The target, a DUF503 domain-containing protein from a candidate division WOR-3 bacterium: MTVNLLIIDCLCGNGHSLKDKRRFLNSLFAQLKKEFNISIVEIDYQDLWQRSKLAICFVNNSSENSFKTKNNLLKFLENYPNFTILDYHYQKLY

The starting nanobody: EVQLLESGGGLVQPGGSLRLSCAASGRTFIIDVIGWFRQAPGKGREFVATINWVFGRPYYGDSVKGRFTISRDNSKNTAYLQMNSLRAEDTAVYYCAAAENFNSGFPNYNHYDYWGQGTQVTVSS

Structure prediction before any mutation:
């Protein structure tokens, strides 16, 4: 059993307000939860209109499957409209 | 553990081209980036290029932008460095490097966990 953390620093949306960013992130989170069994939350840059830091947590049954899920999450986000990955950090917590 | 093996170095005339290869083996599923550094005699390691292994986004050092191209073939676990318009100042030992995490530290050689033994590129003037 693995417990996994993926931290993503990103540009999100083309919004001109915090309300626009919240709408964008709510839509993104809903789509991610449809495709992946994850927990996700914004952890930094809450006061910026187009910048965010996201934390994603998930469990898996093997190290290799954990890396597959991490890579699939990253590919999903890389292809998501109006979302730009600036940095990310992956860590197995357990 | 990951092992990296460089190939494709050699002697070339100014203005010429060379293509370097870096084959990764072992637990390659842990790799997030593969890149190239170079070291000329009496100098430190200089960032050349890196590619995010997961989604293929390339990054280049200022001295090689427009002349060098990094690419990957995931089916062969191999990264390639196409070096065009070579100059005498490109003469160096070229090292392949890989890391388990991508972040904005990728130009810093201390970010990289795995290293090849290096391949010599010599541009005669």
């Amino acid at each position: 059993m693995t417990v996994n953390l993926l931290i993503i620093d990103c540009l999100c949306g083309n919004g001109h307000s915090l309300k626009d960013k919240r709408r964008f992130l709510n839509s993104l989170f809903a789509q991610l939860k449809k495709e992946f069994n994850i927990s996700i939350v914004e952890i930094d840059y809450q006061d910026l209109w187009q910048r965010s830091k996201l934390a994603i947590c998930f469990v898996n049954n093997s190290s290799e499957n954990s890396f597959k899920t991490k890579n699939n999450l990253l590919k999903f986000l890389e292809n998501y409209p109006n979302f730009t990955i600036l940095d990310y950090h992956y860590q197995k917590l357990y | 553990e990951v092992q990296l093996l460089e190939s494709g170095g050699g002697l070339v005339q100014p203005g010429g081209s060379l293509r370097l290869s870096c084959a990764a083996s072992g637990r390659t599923f842990i790799i997030d980036v593969i890149g190239w550094f170079r070291q000329a005699p009496g100098k430190g390691r200089e960032f050349v290029a890196t590619i995010n292994w997961v989604f293929g986004r390339p990054y280049y050092g200022d001295s090689v932008k427009g002349r060098f191209t990094i690419s990957r073939d995931n089916s062969k676990n191999t990264a390639y460095l196409q070096m065009n318009s070579l100059r005498a100042e490109d003469t160096a030992v070229y090292y392949c490097a890989a890391a388990e995490n991508f972040n904005s530290g990728f130009p810093n050689y201390n970010h990289y966990d795995y290293w090849g033994q290096g391949t010599q590129v010599t541009v005669s003037s």

The site spanned a helical face (target Phe67, Lys70, Leu74, Glu78) and a strand (target Ile85 to Tyr90). CDR1 and CDR2 reached both, while CDR3 lay against the strand. All structures and effects on binding were computed rather than measured.

Numbering is sequential along each chain, not by an antibody scheme. Residues are the binder's unless marked as the target's, and "the template" means the best design so far.

## Trial 1

Lysine went in place of Arg27 (grazing target Ser63), asparagine in place of Ile30 (against target Phe67), glutamate in place of Asp32 (bonded to target Lys70 and Tyr88), and tyrosine in place of Phe55 (against target Glu78 and Tyr88). The predicted verdict was strongly destabilizing for binding. No reliable pose emerged to explain it.

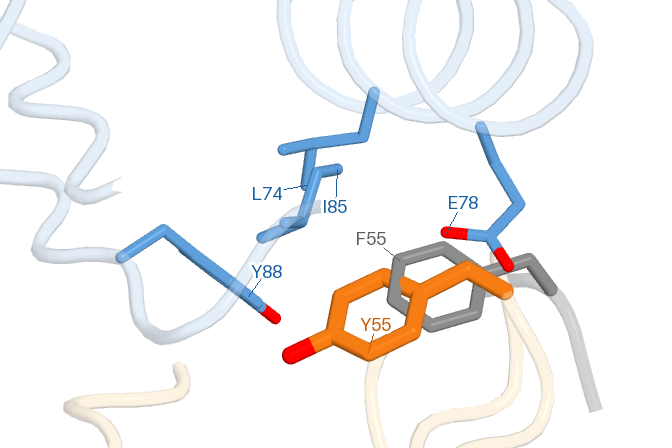
Tyrosine in place of Phe55 near target Glu78 and Tyr88, with the old side chain gray, the new orange and target residues blue. Here and below, any dashes link polar atoms that lie close in one sampled model; only those that persist from model to model count as bonds in the text.

## Trial 2

Leucine went in place of Phe55 (against target Glu78 and Tyr88) and tryptophan in place of Phe102 (against target Asp87 and Tyr88). Threonine replaced Ile34 and arginine Gly105, neither in steady contact. In sum, this was a predicted improvement, and it became the template.

Leu55 added target Leu74 and Ile85, suggesting that a branched side chain fitted this hydrophobic patch better, though its effect was not isolated. Trp102 kept only target Tyr88, and Ser104 lost its backbone hydrogen bond to target Asp87.

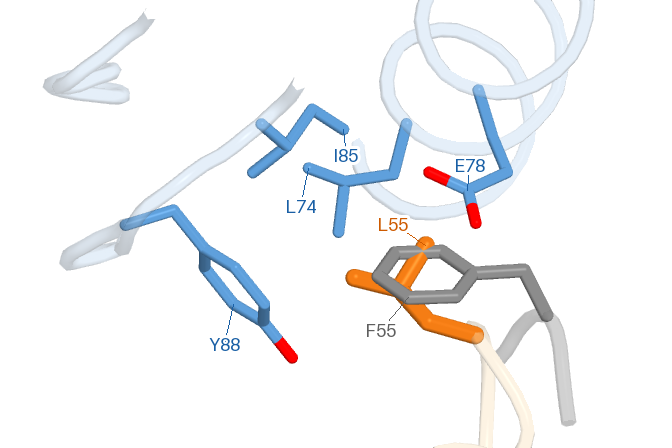
Leucine in place of Phe55, near target Leu74, Ile85 and Tyr88.

## Trial 3

Tyrosines went in place of Phe29 (against target Glu64 and Phe67) and Val54 (against target Asn71, Leu74 and Lys75), while Leu55, on the hydrophobic patch, reverted to phenylalanine. Predicted affinity declined sharply from the template. The complex could not be modelled confidently; perhaps Tyr54 crowded the helix.

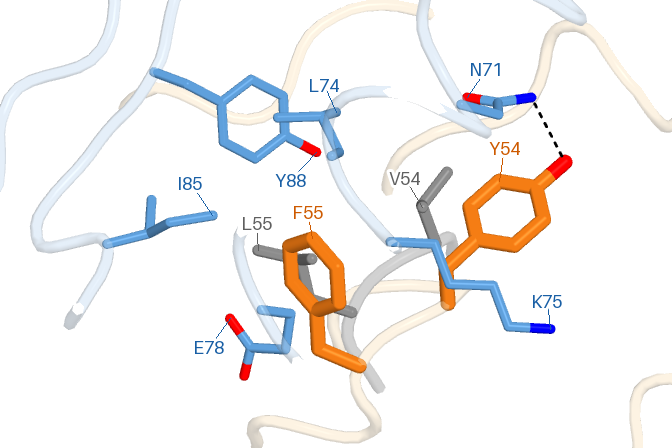
Phenylalanine replacing Leu55 and tyrosine replacing Val54, near target Asn71 and Leu74.

## Trial 4

Alanine went in place of Asp32 and leucine in place of Asn52, both hydrogen-bond partners of target Tyr88. Trp102, against that ring, reverted to phenylalanine, and noncontacting Arg105 to glycine. The binder was expected to bind far less avidly. Its placement was uncertain, but removing both hydrogen bonds and the salt bridge to target Lys70 plausibly hurt.

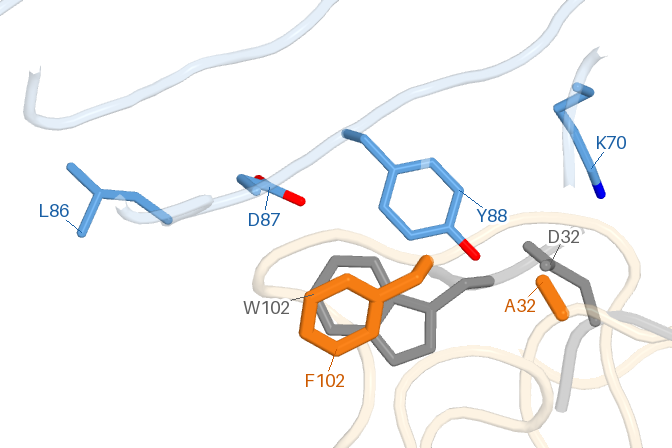
Phenylalanine replacing Trp102 and alanine replacing Asp32, near target Lys70 and Tyr88.

## Trial 5

Tyrosine went in place of Ile30 (against target Phe67) and methionine in place of Asn101 (brushing target Tyr90). The computed verdict was destabilizing for binding.

Tyr30 added target Ser63 and Glu64, hydrogen-bonding to the latter's backbone, and Met101 rested on target Tyr90. Asp32, however, stopped packing against target Tyr88, so gains at the edge may have disturbed the centre.

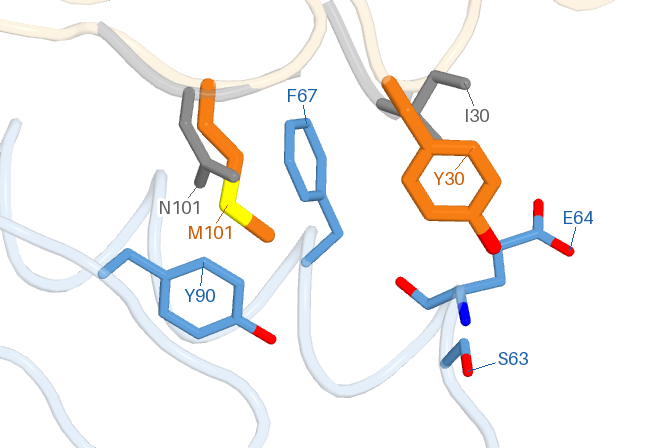
Tyrosine replacing Ile30 and methionine replacing Asn101, near target Phe67 and Tyr90.

## Trial 6

Along the helix, tyrosine went in place of Phe29 and methionine in place of Val54. Asparagine replaced Asp32 and lysine Arg57, the respective salt-bridge partners of target Lys70 and Glu78. Overall, this was a large predicted setback.

Asn32 kept hydrogen bonds, but both salt bridges vanished and Tyr29 lost target Phe67. These losses probably outweighed a new bridge from Glu100 to target Lys92.

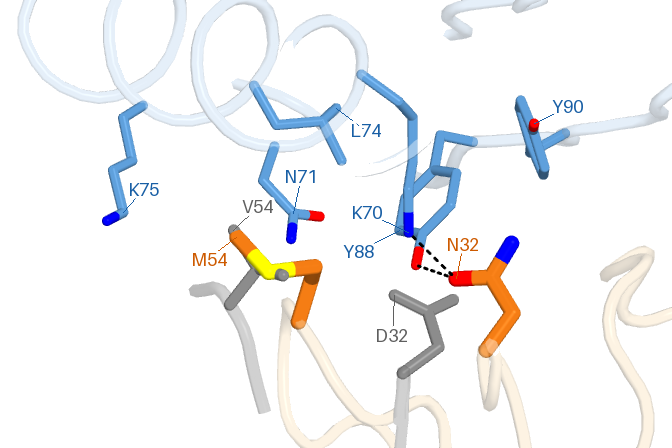
Methionine replacing Val54 and asparagine replacing Asp32, near target Lys70, Leu74 and Tyr88.

## Trial 7

Asparagine went in place of Phe29 (against target Phe67), glutamate in place of Asn52 (bonded to target Tyr88), and methionine in place of Leu55 (on the hydrophobic patch). Modelled affinity fell far below the template's. No dependable pose remained; lost aromatic packing or a partly buried charge could have been responsible.

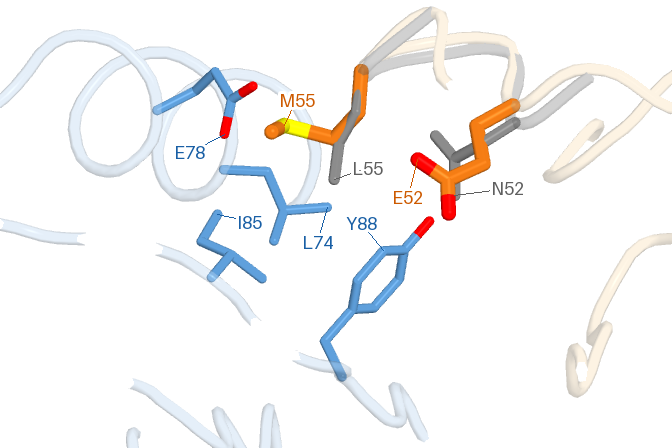
Methionine replacing Leu55 and glutamate replacing Asn52, overlaid on the earlier pose near target Leu74 and Tyr88.

## Trial 8

Serine went in place of Asn103, arginine in place of Ser104, and threonine in place of Tyr109. Ser104 had grazed target Asp87; the others lacked steady contacts. The binder was predicted to bind more avidly and became the template.

Ser103 hydrogen-bonded to target Asp87, and Asn101 to the backbone of target Tyr90. Arg104 only brushed target Leu86, and Leu55 lost target Tyr88. Better hydrogen bonding along the strand may explain the gain.

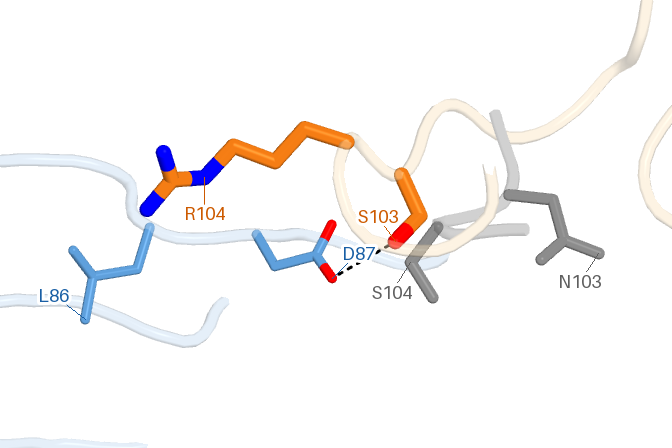
Serine replacing Asn103 and arginine replacing Ser104, near target Leu86 and Asp87.

## Trial 9

Phenylalanine went in place of Ile30 (against target Phe67), tyrosine in place of Leu55 (against target Leu74 and Glu78), and methionine in place of Arg104 (brushing target Leu86). The set was computed to destabilize binding greatly.

Tyr55 reached more residues, but Arg57 lost its hydrogen bond to the backbone of target Ile85, and Arg27 its bond to target Ser63. The larger rings may have displaced their neighbours.

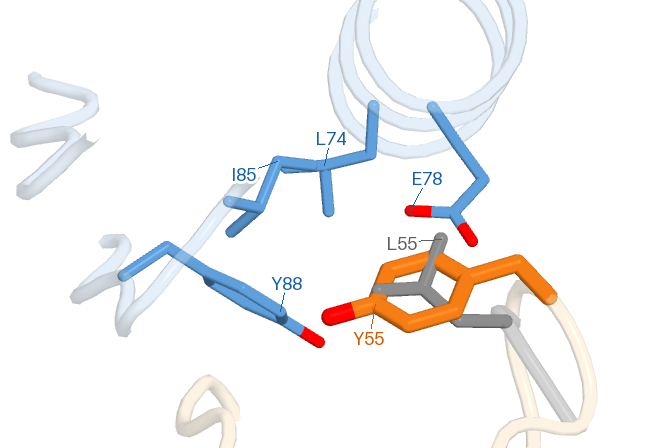
Tyrosine in place of Leu55, near target Leu74, Glu78 and Ile85.

## Trial 10

Arginine went in place of Phe29 (against target Ser63, Glu64 and Phe67) and valine in place of Asn52 (bonded to target Tyr88). The prediction amounted to a major setback.

Arg29 formed a salt bridge with target Glu64, but Val52 scarcely reached target Tyr88. An exposed charge pair was probably poor compensation for that lost hydrogen bond.

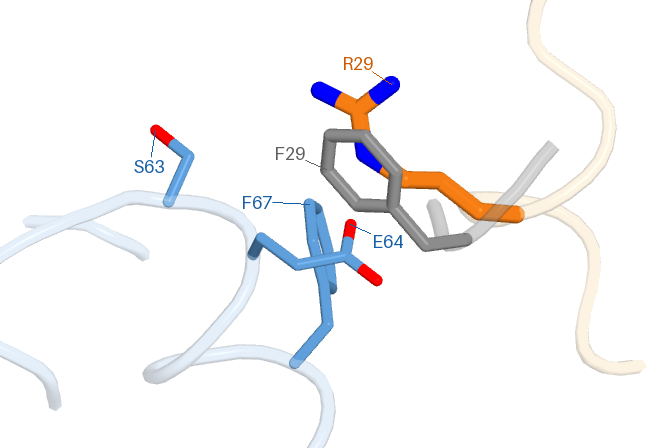
Arginine in place of Phe29, near target Glu64 and Phe67.

## Trial 11

Beside target Phe67, methionine went in place of Phe29 and phenylalanine in place of Ile30. Beside target Tyr88, isoleucine replaced Asn52 and methionine Trp102. Computed affinity dropped steeply from the template.

Met29 lost target Phe67, while at target Tyr88, Ile52 offered only packing and Met102 hardly made contact. A looser hold on both rings likely contributed.

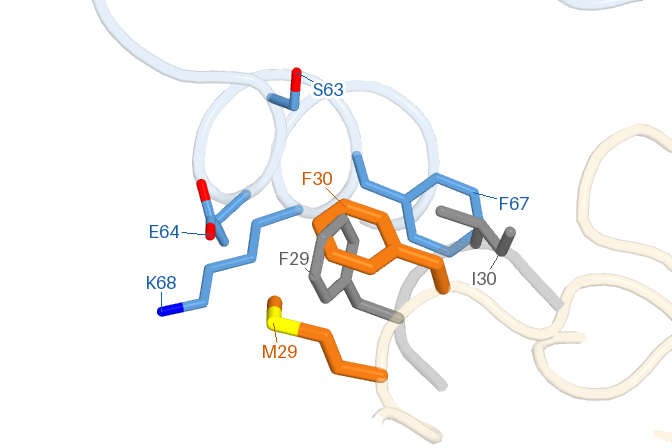
Methionine replacing Phe29 and phenylalanine replacing Ile30, near target Glu64 and Phe67.

## Trial 12

Leucines went in place of Phe29 and Ile30 (both against target Phe67), and asparagine in place of Asp32 (paired with target Lys70). The binder was expected to hold the target much less avidly. No trustworthy pose was found, though neutral asparagine could not have kept the salt bridge.

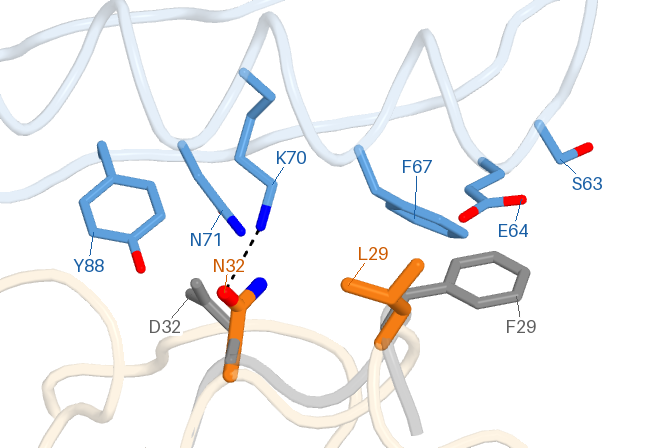
Asparagine replacing Asp32 and leucine replacing Phe29, near target Phe67 and Lys70.

## Trial 13

Tryptophan went in place of Asp32 (bonded to target Lys70 and Tyr88) and tyrosine in place of Asn101 (contacting target His89 and Tyr90). The modelled verdict was severely destabilizing for binding. The pose was unresolved; bulky rings may not have fitted where small polar groups had bonded.

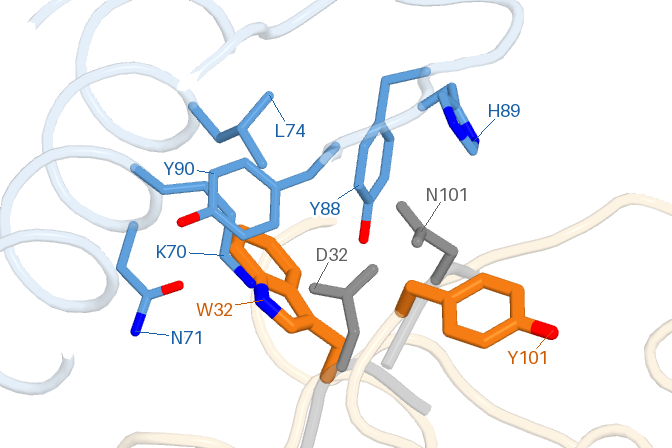
Tryptophan replacing Asp32 and tyrosine replacing Asn101, near target Lys70, Tyr88 and Tyr90.

## Trial 14

Methionine went in place of Phe29 (against target Phe67), tyrosines in place of Asn52 (bonded to target Tyr88) and Leu55 (against target Leu74), and glutamine in place of Arg57 (paired with target Glu78). Together they were a large predicted setback. Without a credible pose, crowding and charge loss in CDR2 remained guesses.

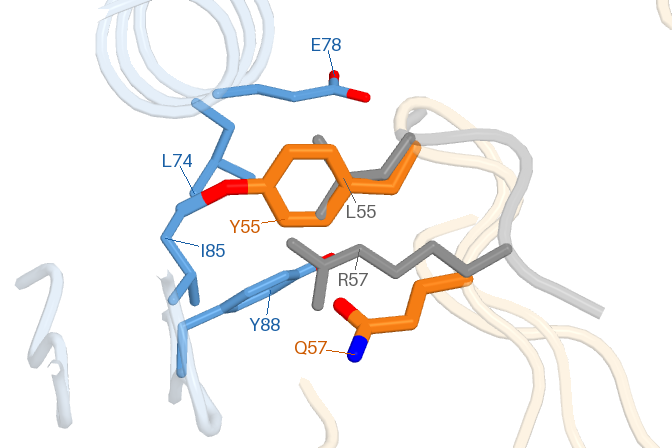
Tyrosine replacing Leu55 and glutamine replacing Arg57, near target Glu78 and Ile85.

## Trial 15

Leucine went in place of Arg27 (bonded to target Ser63) and serine in place of Phe29 (against target Phe67). Glutamate replaced Asp32 and valine Asn52, both partners of target Tyr88. Predicted affinity sank far below the template's.

Glu32 preserved aspartate's contacts, but the binder shifted, Ser29 only skimmed the helix, and positions 52 and 101 lost their hydrogen bonds. Keeping the salt bridge was apparently not enough.

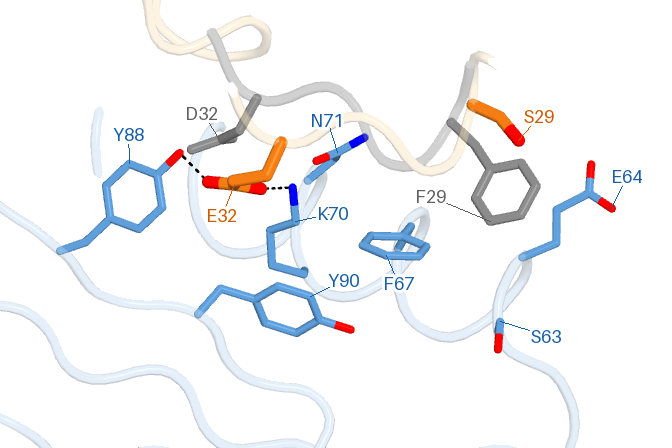
Glutamate replacing Asp32 and serine replacing Phe29, near target Phe67, Lys70 and Tyr88.

## Trial 16

Tryptophan went in place of Phe29 (against target Ser63, Glu64 and Phe67) and serine in place of Asn108 (without steady contacts). The binder was predicted to bind far more avidly, and both replacements were kept.

Trp29 touched only target Phe67. Elsewhere, Leu55 regained target Tyr88, Trp102 made a backbone-to-backbone hydrogen bond with it, and Ser103 rested against target Asp87. The broad indole may have seated the whole binder better, although Ser108 could also have helped by shaping CDR3.

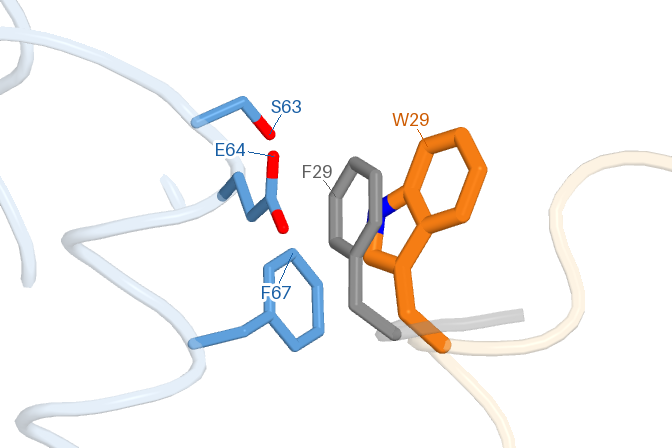
Tryptophan in place of Phe29, near target Ser63, Glu64 and Phe67.

## What the predictions favored

The best design combined trials 2, 8 and 16, and was predicted to bind far better than the start, with a confidently modelled interface: EVQLLESGGGLVQPGGSLRLSCAASGRTWIIDVTGWFRQAPGKGREFVATINWVLGRPYYGDSVKGRFTISRDNSKNTAYLQMNSLRAEDTAVYYCAAAENWSRRFPSTNHYDYWGQGTQVTVSS

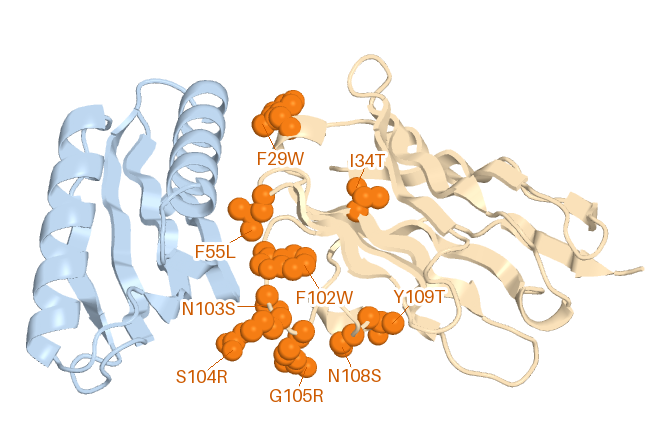
The final complex, with the target pale blue, the binder pale orange and side chains differing from the start as orange spheres.

The predictions favored hydrophobic cover along the helix: Trp29 and Ile30 on target Phe67, and compact Val54 and Leu55 around target Leu74. Polar anchors accompanied it, with Asp32 paired to target Lys70, Arg57 to target Glu78, and both Asp32 and Asn52 hydrogen-bonded to target Tyr88. Along the strand, Asn101 and Trp102 bonded to the target's backbone beside a small Ser103. In the final model, Arg104 bridged target Asp9 and Asp87, despite the like charge of nearby target Arg51.

Replacements always came in groups, so individual blame is uncertain. Still, the predictions argued against replacing Asp32, Asn52 or Arg57, introducing aromatic rings at binder positions 30, 54 or 55, or using a nonaromatic residue at 29, where even tyrosine appeared only in losing designs.